Client: One glutamine stands out on a helix of my target, the dinitrogenase iron-molybdenum cofactor biosynthesis protein from Bacteroidota, because my nanobody's side chains cluster around it.

The target sequence is: MKVLIAAKSEGWDAMVSDRFGRAPGFSVYNTETNKLEWHSNTENLKAEHGVGIQAAQIAASHQAELVITGGNFGPKASEVLQKTGAKLVDYAGDITVKAAIEKFVK

The starting nanobody is: QVQLVETGGGLVQPGGSLKLSCAASGSTFTLDFMGWYRQAPGKQRELVATMLVDLTFYSEDSVKGRFTISRDNAKNTVYLQMNSLKPEDTAVYYCNAYNGRDGGKYYWGQGTQVTVSS

In silico complex, binder last:
């Protein structure tokens, strides 16, 4: 399965981002290959509004079944993500991408 | 190289209609999502509507019931049917698209002007 994590930077040791739509990027974890792939979000941040929706669509385009953020998703992003059937983990806290995967991916 | 070209903007009276089109050229694959943003003078760019390749979509509350997004996946083209236009819809409308291959890439068009005025 695919897991998308809002993250402050690339890599296993990067911290989970509190902001979903305005995260610096997303780490996409594949549970079958154990590979972590980085997707920068900096181009999406040009818009003041709608960044949460676009971030949710990035998760959907990667077929993420689990989406993790350190804070909240916001109501608009949550609406889009719920339509995809993904499981949502908000308020994951101030932890690493590795720790979030270990805690929430079973 | 993928390029997005918007067409269909113009001047229209309040209550009127316009249909915007955005074609992606230079792509050999279907874009994962395509959508529309707008930017009014002195304001920041905001999402209007967006659509995934499976045709699931989202639109902002301020345009629900008035604007309809659609796309033709075979042509890599997204449309915005705008009905019941209001002066507050006046903006430059930008096409946006995303390809998730190879770490993901965003594309932005140059924009098309929509002006709603008496």
């Amino acid at each position: 399965m695919k897991v998308l994590i809002a993250a402050k930077s690339e890599g296993w040791d990067a911290m989970v981002s509190d902001r979903f739509g305005r995260a610096p990027g997303f780490s996409v974890y594949n549970t079958e290959t154990n590979k972590l792939e980085w997707h920068s979000n900096t181009e999406n941040l040009k818009a003041e509004h709608g960044v949460g929706i676009q971030a949710a669509q990035i998760a959907a385009s990667h077929q993420a079944e689990l989406v993790i953020t350190g804070g909240n998703f916001g109501p608009k992003a949550s609406e889009v993500l719920q339509k995809t059937g993904a499981k949502l983990v908000d308020y994951a806290g101030d932890i690493t991408v590795k720790a979030a995967i270990e805690k929430f991916v079973k | 190289q993928v390029q997005l070209v918007e067409t269909g903007g113009g001047l229209v009276q309040p209550g009127g209609s316009l249909k915007l089109s955005c074609a992606a050229s230079g792509s050999t694959f279907t874009l994962d999502f395509m959508g529309w943003y707008r930017q009014a003078p002195g304001k920041q760019r905001e999402l209007v509507a967006t659509m995934l390749v499976d045709l699931t979509f989202y639109s902002e509350d301020s345009v629900k019931g008035r604007f309809t997004i659609s796309r033709d996946n075979a042509k890599n083209t997204v449309y915005l049917q705008m009905n019941s236009l209001k002066p507050e819809d006046t903006a430059v409308y930008y096409c946006n698209a995303y390809n998730g291959r190879d770490g993901g890439k965003y594309y932005w068009g140059q924009g098309t002007q929509v002006t709603v005025s008496s």

Consultant: That is target Q54, met by binder F33, Y37, N96 and Y106, numbering sequentially along each chain. All structures and outcomes here are computed predictions, not assay measurements. Each mutant of the binder is compared with the reference, the best design so far.

Client: What is the verdict on Y98T?

Consultant: Detrimental, by prediction. In CDR3, Y98 lies against target I58 and S61 and hydrogen-bonds to H62. Threonine probably lacks the reach, though the mutant cannot be placed reliably enough to tell.

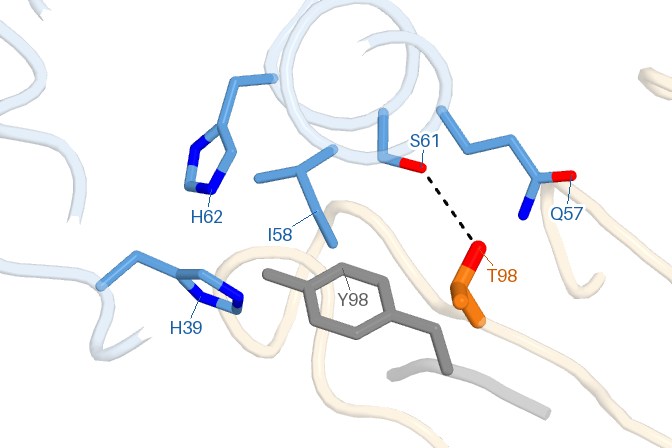
Y98T near target I58, S61 and H62, with the old side chain gray, the new one orange and target residues blue. In every panel, a dashed line is a polar contact in that particular model; a bond that most other predictions lack is treated as absent in the text.

Client: Is F33T/G103L expected to increase affinity?

Consultant: No, a large decrease is expected. F33 in CDR1 covers target Q54, Q57 and I58, while the G103 backbone in CDR3 bonds to target H39. No dependable pose emerges, and either mutation could be responsible.

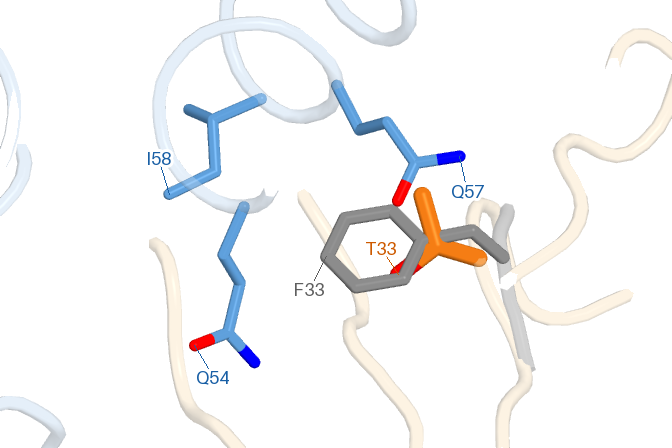
F33T beside target Q54, Q57 and I58.

Client: If we make T30I/T56I/Y106L, do we lose predicted affinity?

Consultant: No, we gain it, and this becomes the reference. In CDR2, I56 reaches target K83 and T84, where threonine had no lasting contact, plausibly nestling against their nonpolar parts. In CDR3, L106 keeps target N44 but gives up tyrosine's wider contacts, including a hydrogen bond to N41. Position 30 stays off the interface, and binder D61 loses its salt bridge to target K76. The credit cannot be divided from this mutant alone.

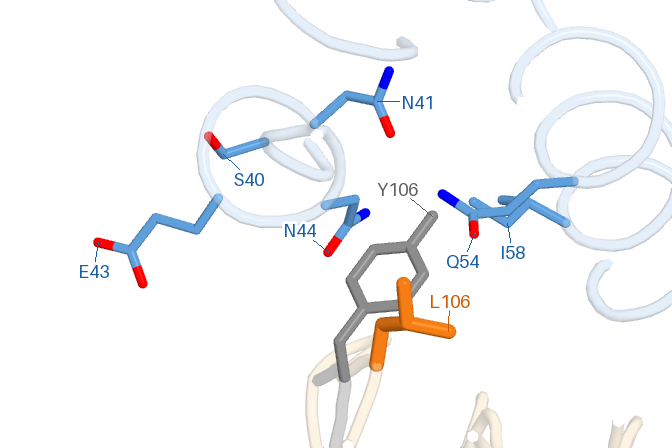
Y106L among target N41, E43, N44, Q54 and I58.

Client: Up, down or flat: binding after G104S?

Consultant: Up, in the prediction, so S104 is carried forward. Glycine only grazes target H39, whereas serine rests against it and forms a hydrogen bond. A small hydroxyl seems well suited to that histidine.

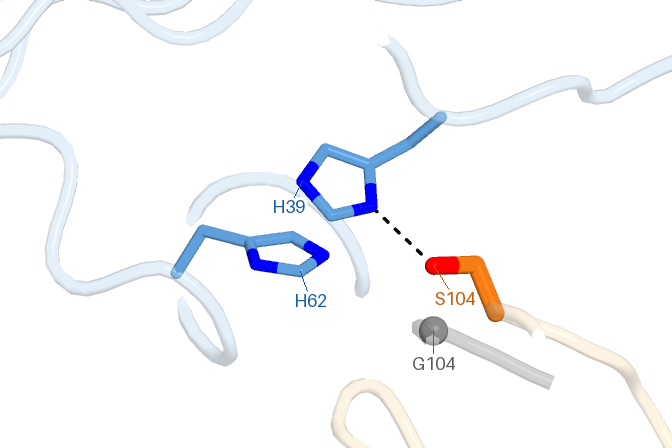
G104S with target H39 and H62.

Client: Could you check whether D32N/S104G/L106M gives the target a stronger partner?

Consultant: No, a weaker one is predicted. N32 adds a hydrogen bond to the backbone of target S61, and M106 touches target N44 and Q54 as leucine does. Losing serine's hold on target H39 is the likeliest cost, given the previous mutant.

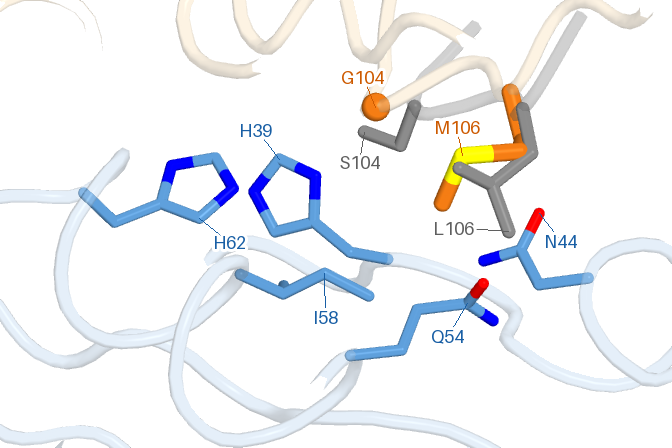
L106M and S104G near target H39, N44 and Q54.

Client: True or false: F33Y/Y58M/N96A weakens binding.

Consultant: True, as modelled. Y58 in CDR2 lies across target I53, E79 and V80, but methionine finds no stable contact, and neighboring binder I56 lets go of target K83 and T84. Y33 trades target I58 for Q54, and A96 loses a faint touch on Q54. Removing the broad ring at 58 may matter, but it is not isolated.

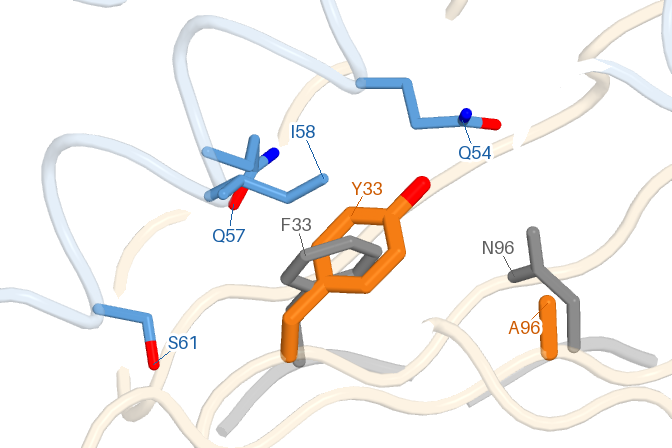
F33Y and N96A near target Q54, Q57 and I58.

Client: Your verdict on G100V?

Consultant: Predicted to be beneficial, and it joins the reference. This CDR3 glycine only brushes target H39 and H62. Valine settles against S61 and H62, apparently filling unused space at the end of the helix.

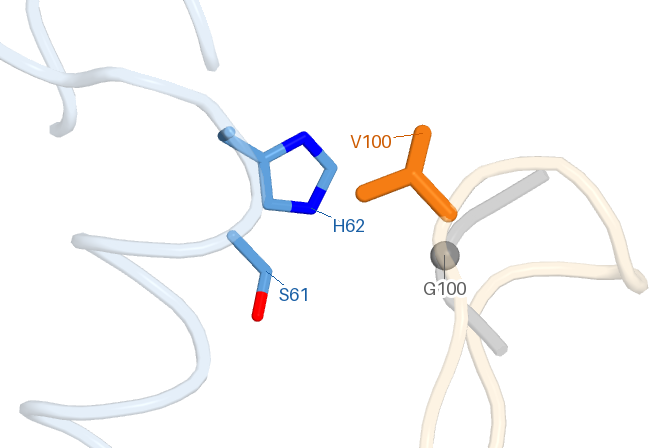
G100V beside target S61 and H62.

Client: Should L52M/K105D/L106I raise affinity?

Consultant: No, a steep drop is expected. D105 hydrogen-bonds to target S40, T42 and E43, where lysine merely skimmed N44. However, I106 lacks leucine's backbone bond to target N44, M52 keeps target Q57 but loses A60, and binder S104 leaves target H39. New hydrogen bonds need not repay the loss of existing ones.

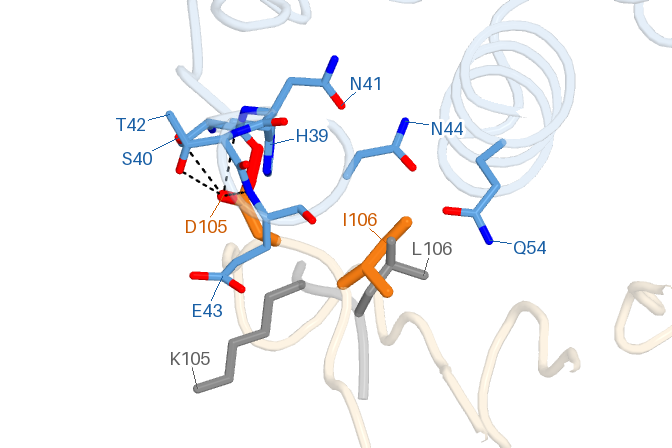
K105D and L106I near target H39, S40, T42, E43 and N44.

Client: Does F33Y/V100I cost us affinity?

Consultant: Yes, predicted affinity falls sharply. Y33 keeps target Q57 but loses I58, and I100 keeps target H62 but loses S61. Binder framework contacts with target H49 and G50 also disappear. Both side chains grow only a little, suggesting a tight fit at one or both positions.

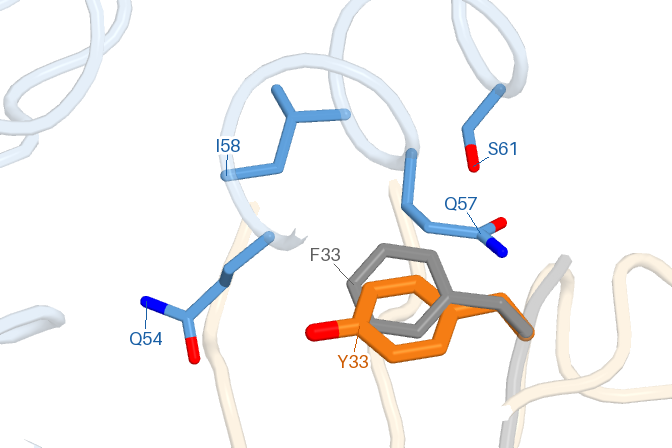
F33Y with target Q54, Q57, I58 and S61.

Client: Which way does binding go with N96R/Y98F?

Consultant: Far down, by prediction. R96 turns a marginal contact with target Q54 into a hydrogen bond. F98 keeps target I58 but loses S61 and, lacking the hydroxyl, the bond to H62. That loss or crowding by arginine could explain the result.

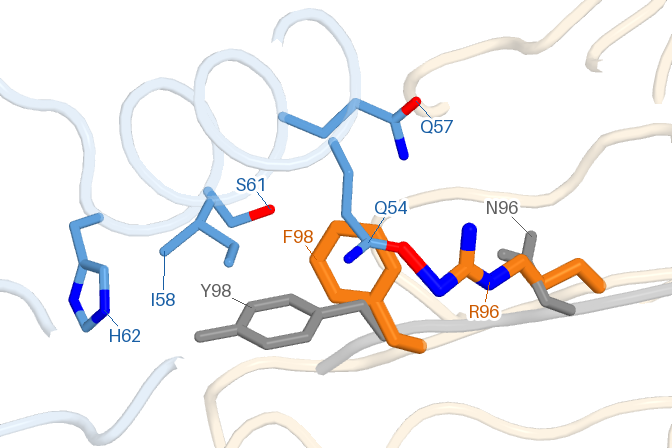
Y98F and N96R near target Q54, I58, S61 and H62.

Client: Would D32Y/V100G/S104E make a stronger partner?

Consultant: No, a much weaker one in the model. Y32 leaves target S61, E104 leaves target H39, and G100 replaces valine's packing with a backbone bond to S61. The whole binder shifts, breaking the bond from its framework Y37 to target Q54, so blame is hard to assign.

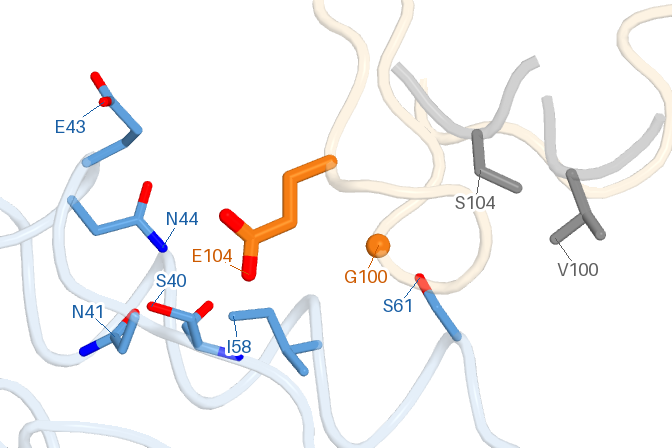
V100G and S104E near target S40, N41 and S61, with the old binder laid onto the new pose.

Client: True or false: L106Y makes a weaker binder.

Consultant: True, and predicted to be far weaker. Leucine touches target N44 and Q54 and bonds to N44 through its backbone. Tyrosine retains only the packing on N44, and binder F33 loses target I58. The ring seems too bulky in this setting, which supports a role for Y106L in the earlier gain.

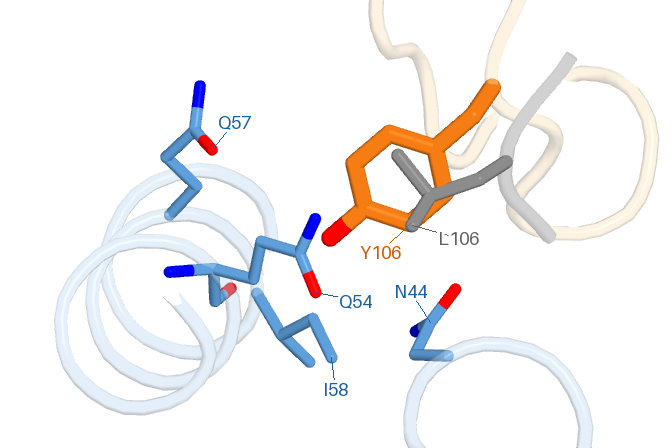
L106Y with target N44, Q54, Q57 and I58.

Client: What is the verdict on L52S/L55G?

Consultant: Beneficial in the prediction, so both mutations are kept. L52 rests on target Q57 and A60, while serine hardly reaches Q57, and position 55 has no persistent contact either way. Binder I56, though, gains a backbone bond to target Q57. Smaller residues may let CDR2 settle differently.

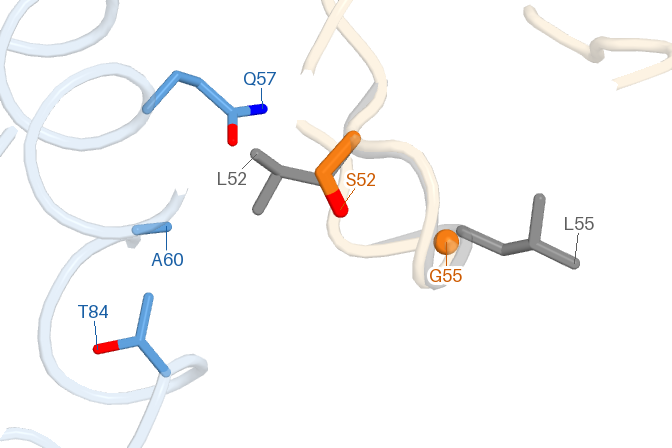
L52S and L55G near target Q57, A60 and T84.

Client: Is an increase in affinity expected from F33N/Y58K/V100Q?

Consultant: No, a large decrease is expected, with no trustworthy pose to inspect. In the reference, F33 covers target Q57 and I58, Y58 spans target I53, K76, E79 and V80, and V100 meets target S61 and H62. More polar replacements probably undo that packing, and lysine might repel target K76.

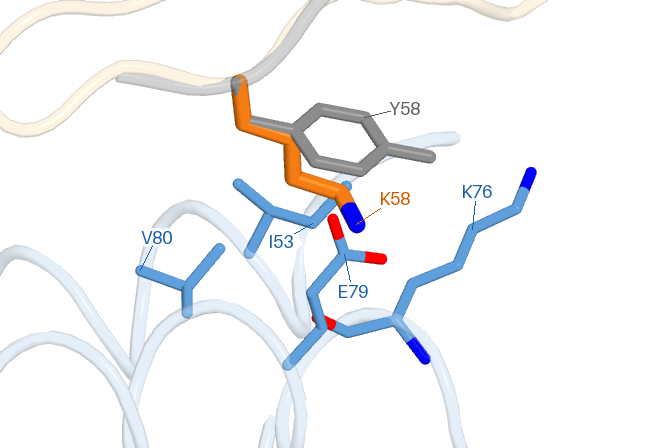
Y58K near target I53, K76, E79 and V80, with the mutant laid onto the earlier design's pose.

Client: If we make I56Y, do we lose affinity?

Consultant: Yes, modelled affinity falls. Tyrosine keeps target K83 and reaches V80, but loses T84 and the backbone bond to Q57. Binder Y58 comes off target V80, and binder F57 loses its backbone bond to K83. The larger ring appears to displace its neighbors.

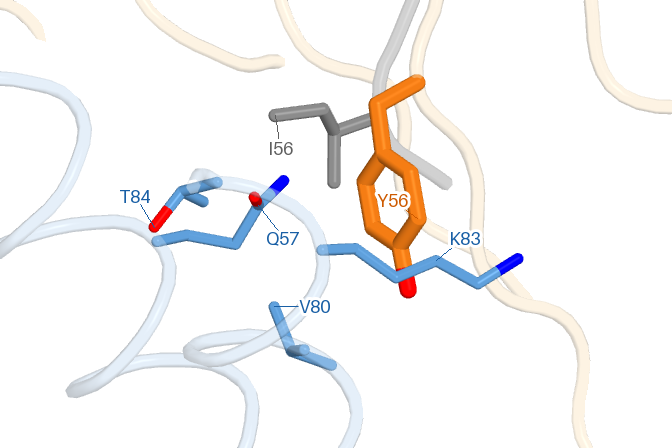
I56Y among target Q57, V80, K83 and T84.

Client: Up, down or flat for D32N/S104G/L106E?

Consultant: Down by a wide margin, as computed. N32 still touches target S61, and G104 holds target H39 only through its backbone. E106 turns to hydrogen-bond with H39, abandoning target N44 and Q54. A charged side chain seems a poor substitute for leucine, though the serine is lost too.

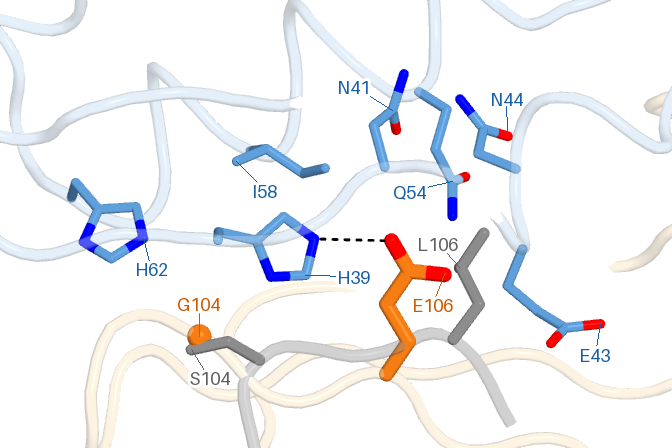
L106E and S104G near target H39, N44 and Q54.

Client: Could you check whether F57L yields a stronger partner?

Consultant: No, an equivalent one is predicted, and the reference keeps F57. This CDR2 position bonds to target K83 through its backbone, which leucine does equally well.

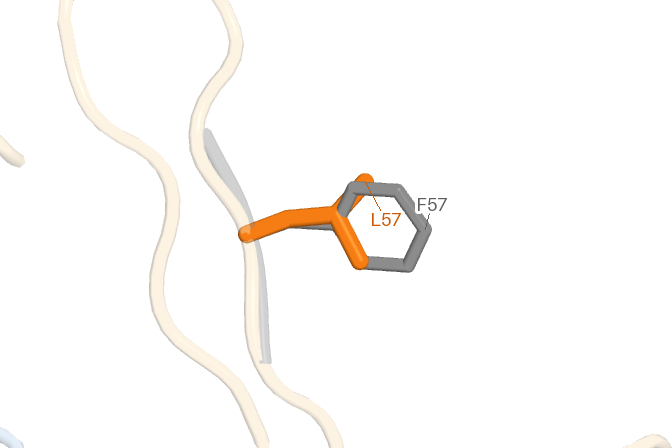
F57L, with no target residue close enough to be drawn.

Client: Which design comes out best overall?

Consultant: The one carrying T30I/L52S/L55G/T56I/G100V/G104S/Y106L. It has a confidently modelled interface and is predicted to bind far better than the start.

Its sequence is: QVQLVETGGGLVQPGGSLKLSCAASGSTFILDFMGWYRQAPGKQRELVATMSVDGIFYSEDSVKGRFTISRDNAKNTVYLQMNSLKPEDTAVYYCNAYNVRDGSKLYWGQGTQVTVSS

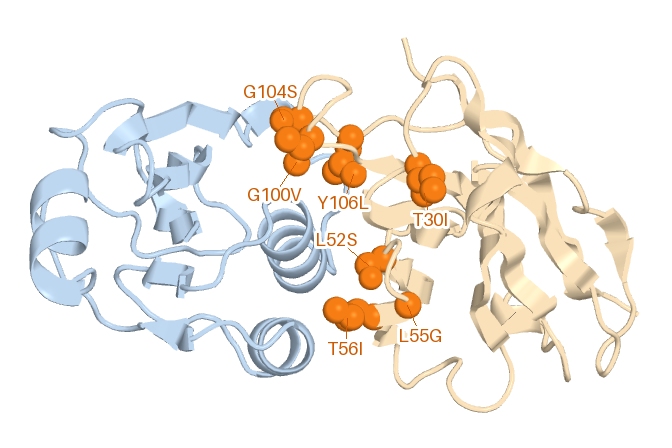
The final complex, with the target pale blue, the binder pale orange and side chains that differ from the start as orange spheres.

Client: What does this target want from a binder?

Consultant: The predictions favor aromatic cover on its helices: binder F33 over target Q57 and I58, Y58 across target I53 and V80, and Y98 on target I58 with a hydrogen bond to H62. The binder's framework also takes part, with Y37 bonding to target Q54 and R45 pairing backbones with target E48.

Around these, they favor compact aliphatic side chains: binder I56 at target K83 and T84, V100 at target S61 and H62, and L106 at target N44 and Q54. Serine at binder 104 suits target H39, and small residues at binder 52 and 55 are favored as a pair.

They argue against tyrosine at binder 56 or 106 and threonine at 98. Replacing F33 or Y58, or adding charge at 96 or 104 to 106, also looks unfavorable, although that evidence comes only from combined mutations.